The surface this binder covers spans a helix near the end of the target's chain, a neighbouring patch of strands and several loops. The target is a Replication factor A C-terminal domain-containing protein from Blastocystis hominis, and the binder is a 65-residue minibinder that meets it with two helices.

Target sequence: MARRKTLSAIQDEQLGFKEKPDYLTVKVMVRSIPHDRSVVYPACPNVKEDGRKCQKKLIQGVDGWSCESCNRVVEAPEYRYIFNMEVMDYSGSQYVQLFNDEGERFFEIPAGRMNELEKSNSEEYEKVFKNRLFKEYIMTLRVKVDQSMTSRVRCTVYRFDPVDVDKEVDDLASLLDSMQLD

Starting binder: DELEEAFKIYIKRRERLDRLPEEVEEKMDKASPDQKELLDYIAQQLHNHLFFNAVLEKRVKAALQ

Predicted complex (target, then binder):
Amino acid sequence: MARRKTLSAIQDEQLGFKEKPDYLTVKVMVRSIPHDRSVVYPACPNVKEDGRKCQKKLIQGVDGWSCESCNRVVEAPEYRYIFNMEVMDYSGSQYVQLFNDEGERFFEIPAGRMNELEKSNSEEYEKVFKNRLFKEYIMTLRVKVDQSMTSRVRCTVYRFDPVDVDKEVDDLASLLDSMQLD
Amino acid sequence: DELEEAFKIYIKRRERLDRLPEEVEEKMDKASPDQKELLDYIAQQLHNHLFFNAVLEKRVKAALQ
Repeated sequence: MARRKTLSAIQDEQLGFKEKPDYLTVKVMVRSIPHDRSVVYPACPNVKEDGRKCQKKLIQGVDGWSCESCNRVVEAPEYRYIFNMEVMDYSGSQYVQLFNDEGERFFEIPAGRMNELEKSNSEEYEKVFKNRLFKEYIMTLRVKVDQSMTSRVRCTVYRFDPVDVDKEVDDLASLLDSMQLD
Repeated sequence: DELEEAFKIYIKRRERLDRLPEEVEEKMDKASPDQKELLDYIAQQLHNHLFFNAVLEKRVKAALQ
């Protein structure tokens, strides 16, 4: 059974400074989800010659949506999640970044629908964020120092699953009961 | 209704947690070094769980006002 760490391990073990990223698994609660900036961005839907989607951020101008990477005007964006949220355990707190696949799983709302809520229904939009606060997750974080000159560590959510609290308590009790002492 | 459900969850969690930290302390006195490491891990997990329960308790109490 792989052991979980605490958020303080990021600093205490100086994670993120190796050549390859470090990974750690933590049990956390969502403390805040800042959304004064949008949690989604308008992505270019074009498929490149190699079959990969562009997904670069589109720029809205007088001519409509433009992709500087593809040098095209795009008819409509394909919205994608990118956002940070604050998670905590008893040892501290950490901002973690979610990309599209994780964001869609986390909110259970497609990114395009999230954009619609932001623009047309602020009451429902705010409820989405409130309903996700204080939820508990087992998360695996990918930790790497930002390549910029800063010593700031960047944490992204590599994997997460909701916590079954009753099972967690039962598993801990069982582990204690199974311990053989002399 | 939502408030009532949250309160039931809080009570249930508290009852199940009452004895685990005491049990860890009891086992610690007799544990080998390897067993102490495991007990420290369990204590860490319990501490985190109790922290989350305290946050939820504060939320429930605020909602009841």

All structures and outcomes here are computed predictions, judged at the interface, rather than measurements.

Problem: Do H47W and H49W, both in binder helix 2, weaken predicted binding?

Solution: Yes, binding is predicted to weaken. Position 47 still rests on target Y90. W49 gains contact with target E168 but gives up histidine's hydrogen bond to target K27, suggesting that a bulky ring suits this partly polar spot poorly.

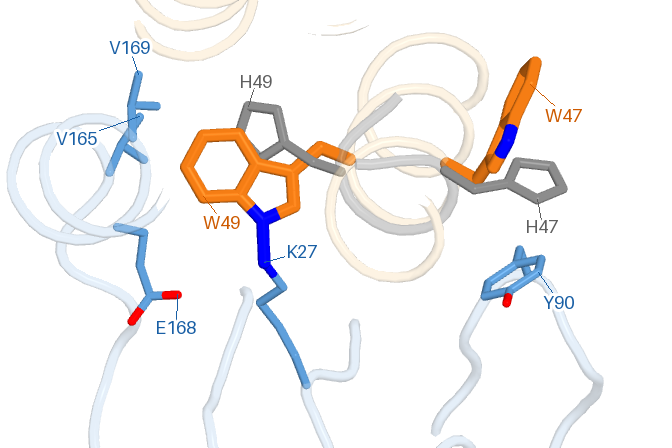
H49W and H47W, with old side chains gray, new ones orange, and target K27, Y90, V165, E168 and V169 blue. In every panel, a dashed line is a polar contact in that particular model; the text counts only contacts that most of the models share.

Problem: Does a mutant with L17R, E37Q and F51V at least match the starting design?

Solution: No, its predicted binding falls far short. Originally, binder L17 lies against target V169, F51 covers target M88, D89 and Y90, and E37 only grazes the target. The mutant cannot be placed reliably, so disrupted hydrophobic packing is only a plausible explanation.

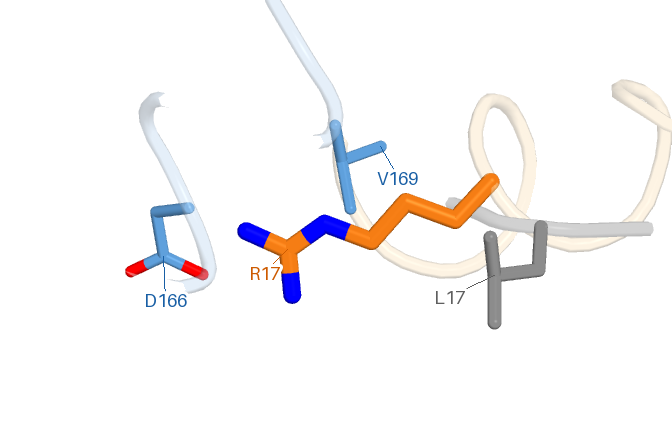
L17R, overlaid on the earlier design's pose, near target D166 and V169.

Problem: In which direction do I42L and H49Y move binding?

Solution: Downward: modelled binding deteriorates. L42 keeps isoleucine's contacts with target L175 and L176, whereas Y49 loses the hydrogen bond to target K27 and finds no stable partner. That makes the larger ring at 49 the likelier cause.

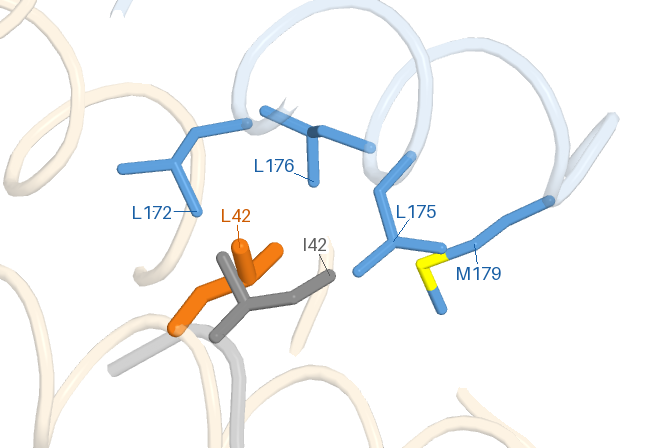
I42L beside target L172, L175, L176 and M179.

Problem: Are N48K and L56S together positive, negative or null for affinity?

Solution: Strongly negative, by prediction. Binder N48 hydrogen-bonds to the backbone of target K27 and Y90, and L56 touches target M29. Lysine may be too long to sit so near that backbone, but the mutant has no dependable pose to confirm this.

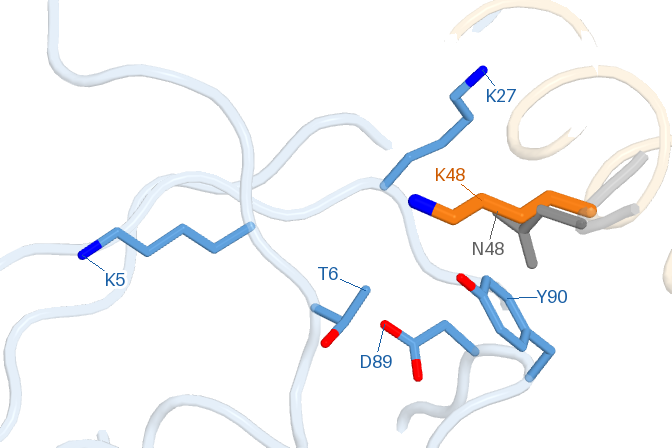
N48K among target K27, D89 and Y90.

Problem: Do Q45M and H47M make the association less stable?

Solution: Yes, the computed association is less stable. Both methionines keep the old partners, target L172 and Y90 respectively, and M45 also reaches target R4. Binder L46 loses its contact with target L172, but otherwise the contacts explain little.

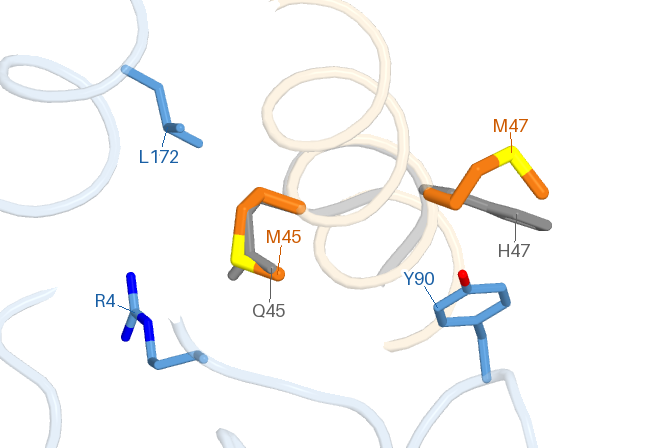
Q45M and H47M with target R4, Y90 and L172.

Problem: Do R13E and F51I make this a weaker binder in the model?

Solution: Yes, it is predicted to be much weaker. E13 still touches target V165 but brings a negative charge near target D166, probably causing repulsion. I51 only brushes target M88 and Y90, where phenylalanine made full contact. Either replacement could be responsible.

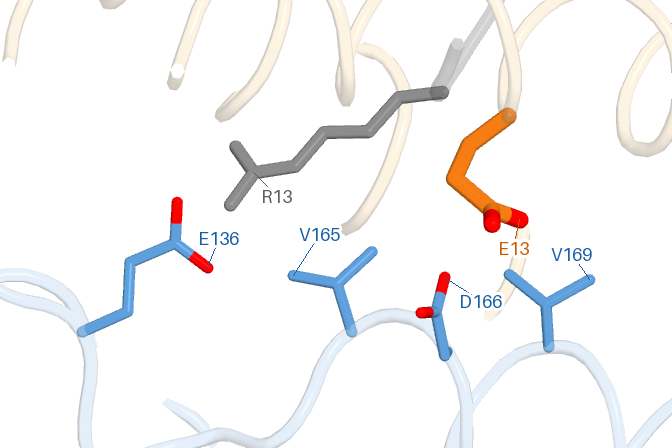
R13E near target V165, D166 and V169.

Problem: The starting binder is still the best design so far. Does the K30R, F51L mutant clear that bar?

Solution: Yes, its predicted binding surpasses it, and both replacements carry forward. R30 settles against target L181, which lysine scarcely reached. L51 lets go of target M88 but holds D89 and Y90, so leucine's shape may fit better than beta-branched valine or isoleucine. Elsewhere, binder E5 gains a salt bridge to target K135.

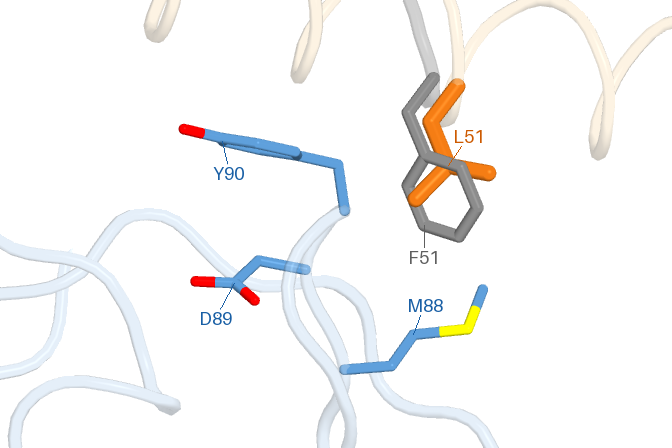
F51L against target M88, D89 and Y90.

Problem: Which way does binding shift with E2P, N48S and F52N?

Solution: Downward, according to the prediction. P2 loses glutamate's hydrogen bond to target N131, and S48 hardly reaches the target. N52 bonds to the backbone of target Y90 but abandons phenylalanine's broad contact with target K27, V28, M29 and E136. The cost cannot be assigned to one replacement.

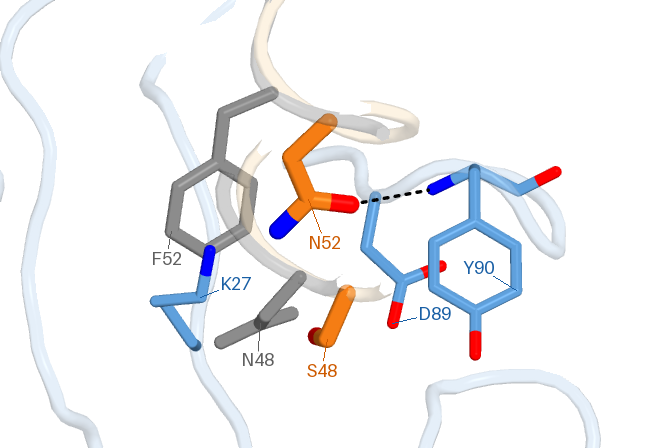
F52N and N48S near target K27, D89 and Y90, with the old binder overlaid on the new pose.

Problem: How do E5Y, L38K and F52Y rate for affinity: positive, negative or null?

Solution: Negative, with a large predicted loss. Y5 touches target K135 but cannot form glutamate's salt bridge. K38 puts a charge beside hydrophobic target M179, probably a poor match. Y52 adds hydrogen bonds to the backbone of target K27 and M88, yet these do not rescue the mutant.

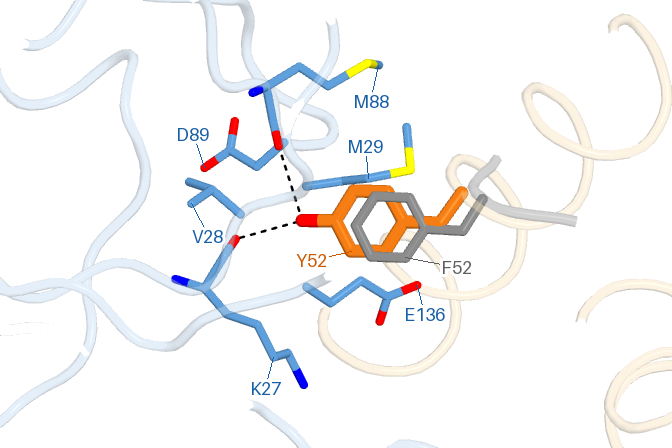
F52Y with target K27, V28, M29, M88, D89 and E136.

Problem: Do E2D and L56N destabilize the complex?

Solution: No, it is predicted to become more stable, and this mutant is now the best design so far. D2 has no lasting target contact, while N56 trades packing against target M29 for a hydrogen bond to target E136. Binder R13 also gains a salt bridge to target D166, as binder K12 and E5 lose theirs. The new polar contacts may account for the gain.

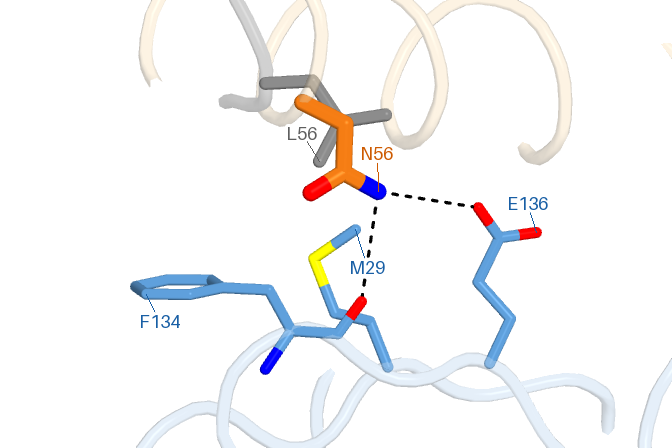
L56N beside target M29, F134 and E136.

Problem: Are L38T, H49S and F52A expected to weaken binding?

Solution: No, predicted binding is about unchanged, and the replacements are not kept. T38 touches target L175 as well as M179, and S49 hydrogen-bonds to target K27 and E136. A52 retains only target M29 and E136 from phenylalanine's wide footprint. Gains and losses may cancel.

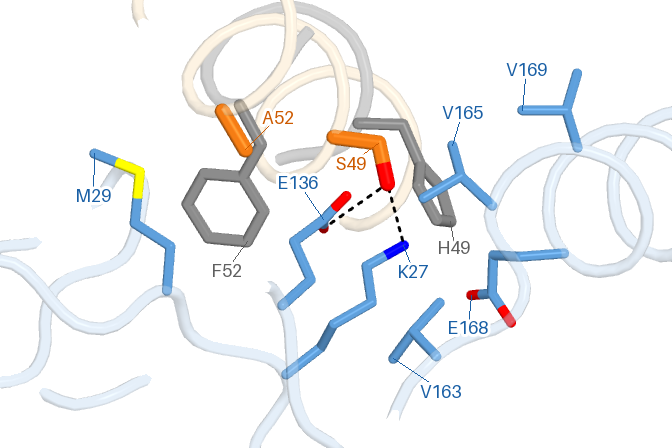
F52A and H49S with target K27, M29, E136 and E168.

Problem: Does the Q44W, H47K mutant measure up to the best design so far?

Solution: No, computed binding falls well below it. W44 keeps target T6 and Y90 and adds R4, while K47 stays on target Y90. Binder Y41 loses its hydrogen bond to the backbone of target R4, so tryptophan may be crowding that loop.

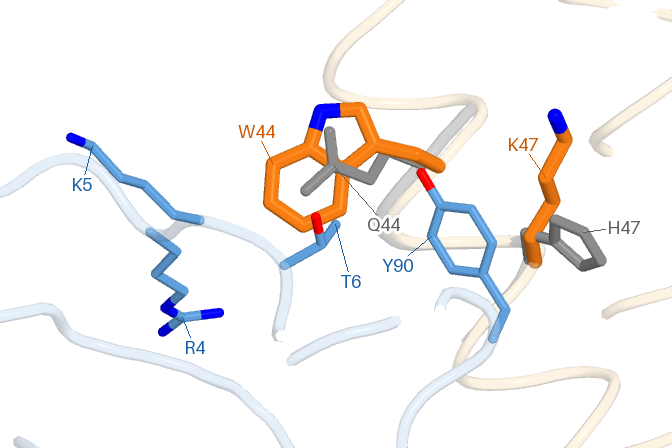
Q44W and H47K near target R4, K5, T6 and Y90.

Problem: What is the direction of any change in binding with R13I and Q35N?

Solution: Steeply downward, in the model. N35 preserves glutamine's contacts with target M179 and the Q180 backbone. I13 still touches target V165 but loses the salt bridge to target D166. As with R13E, removing the positive charge is the likelier cause.

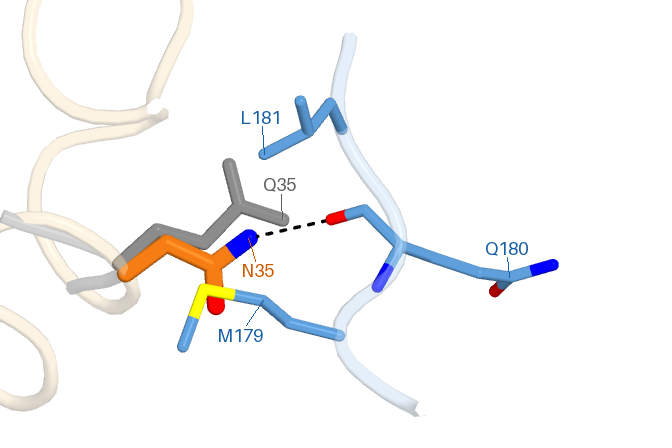
Q35N beside target M179, Q180 and L181.

Problem: Is the combination of L17Y and I42V positive, negative or null for affinity?

Solution: It is predicted to be sharply negative. Y17 still meets target V169, and V42 still meets target L172, L175 and L176, so these contacts alone do not explain the drop. Binder H49 loses its hydrogen bond to target E168 and its contact with V169, perhaps because the altered side-chain sizes disturb the fit along the helix.

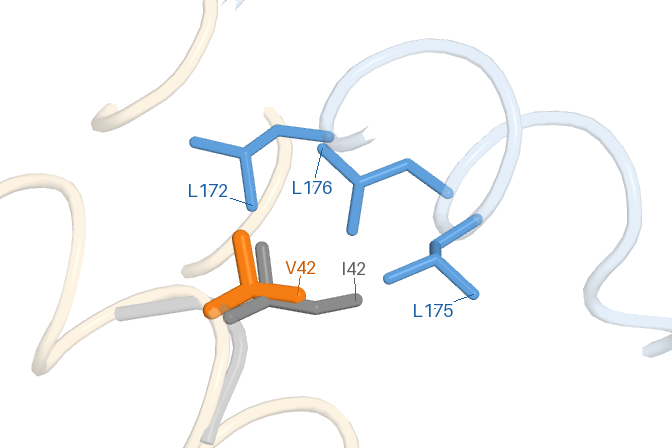
I42V facing target L172, L175 and L176.

Problem: Do Y41F, N48S and H49S make the association less stable?

Solution: No, the modelled association becomes more stable, and all three are kept. F41 loses tyrosine's hydrogen bond to the backbone of target R4 but lies against target M1, A2 and R4. The serines shed packing, yet S48 still hydrogen-bonds to the backbone of target Y90, and S49 to target K27. The backbone of binder Q45 also gains a bond to target K27, possibly because small neighbours leave room. Both serines appeared in earlier mutants that brought no gain, so the credit belongs to the combination.

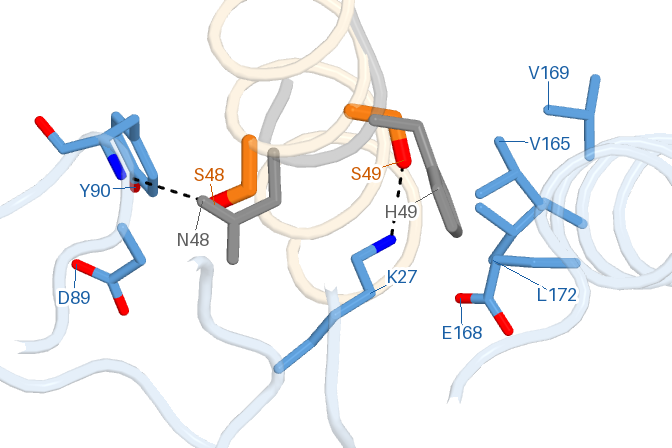
H49S and N48S with target K27, D89, Y90, V165, E168 and V169.

The best design overall carries E2D, K30R, Y41F, N48S, H49S, F51L and L56N. It is predicted to bind far better than the starting binder, with a confidently modelled interface.

Final binder: DDLEEAFKIYIKRRERLDRLPEEVEEKMDRASPDQKELLDFIAQQLHSSLLFNAVNEKRVKAALQ

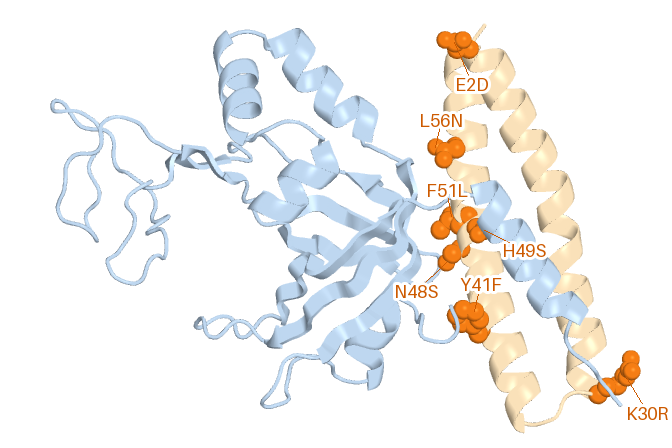
The final complex, with the target pale blue, the binder pale orange and side chains that differ from the start as orange spheres.

Along the target's helix and tail, from V169 to M179, the predictions favor an aliphatic face made of binder L17, L20, V24, L38, L39, I42 and L46. Arginines flank it: binder R13 and R16 pair with target D166 and D170, and R30 lies against target L181.

Over the strands and loops, they favor hydrophobic side chains mixed with compact hydrogen-bonding ones. Binder F41 covers the start of the target chain, L51 rests on target Y90, and F52 spans the strands, although alanine at 52 is tolerated in one combination. Binder S48 bonds to the backbone of target Y90, S49 to target K27, and N56, in the final model, to the backbone of target F134.

Every replacement was made alongside others, so the cautions are inferences. The predictions disfavor mutants that remove the positive charge at binder position 13, put larger rings at 44 or 49, place lysine at 38, 47 or 48, use beta-branched residues at 51, or alter L17 and I42.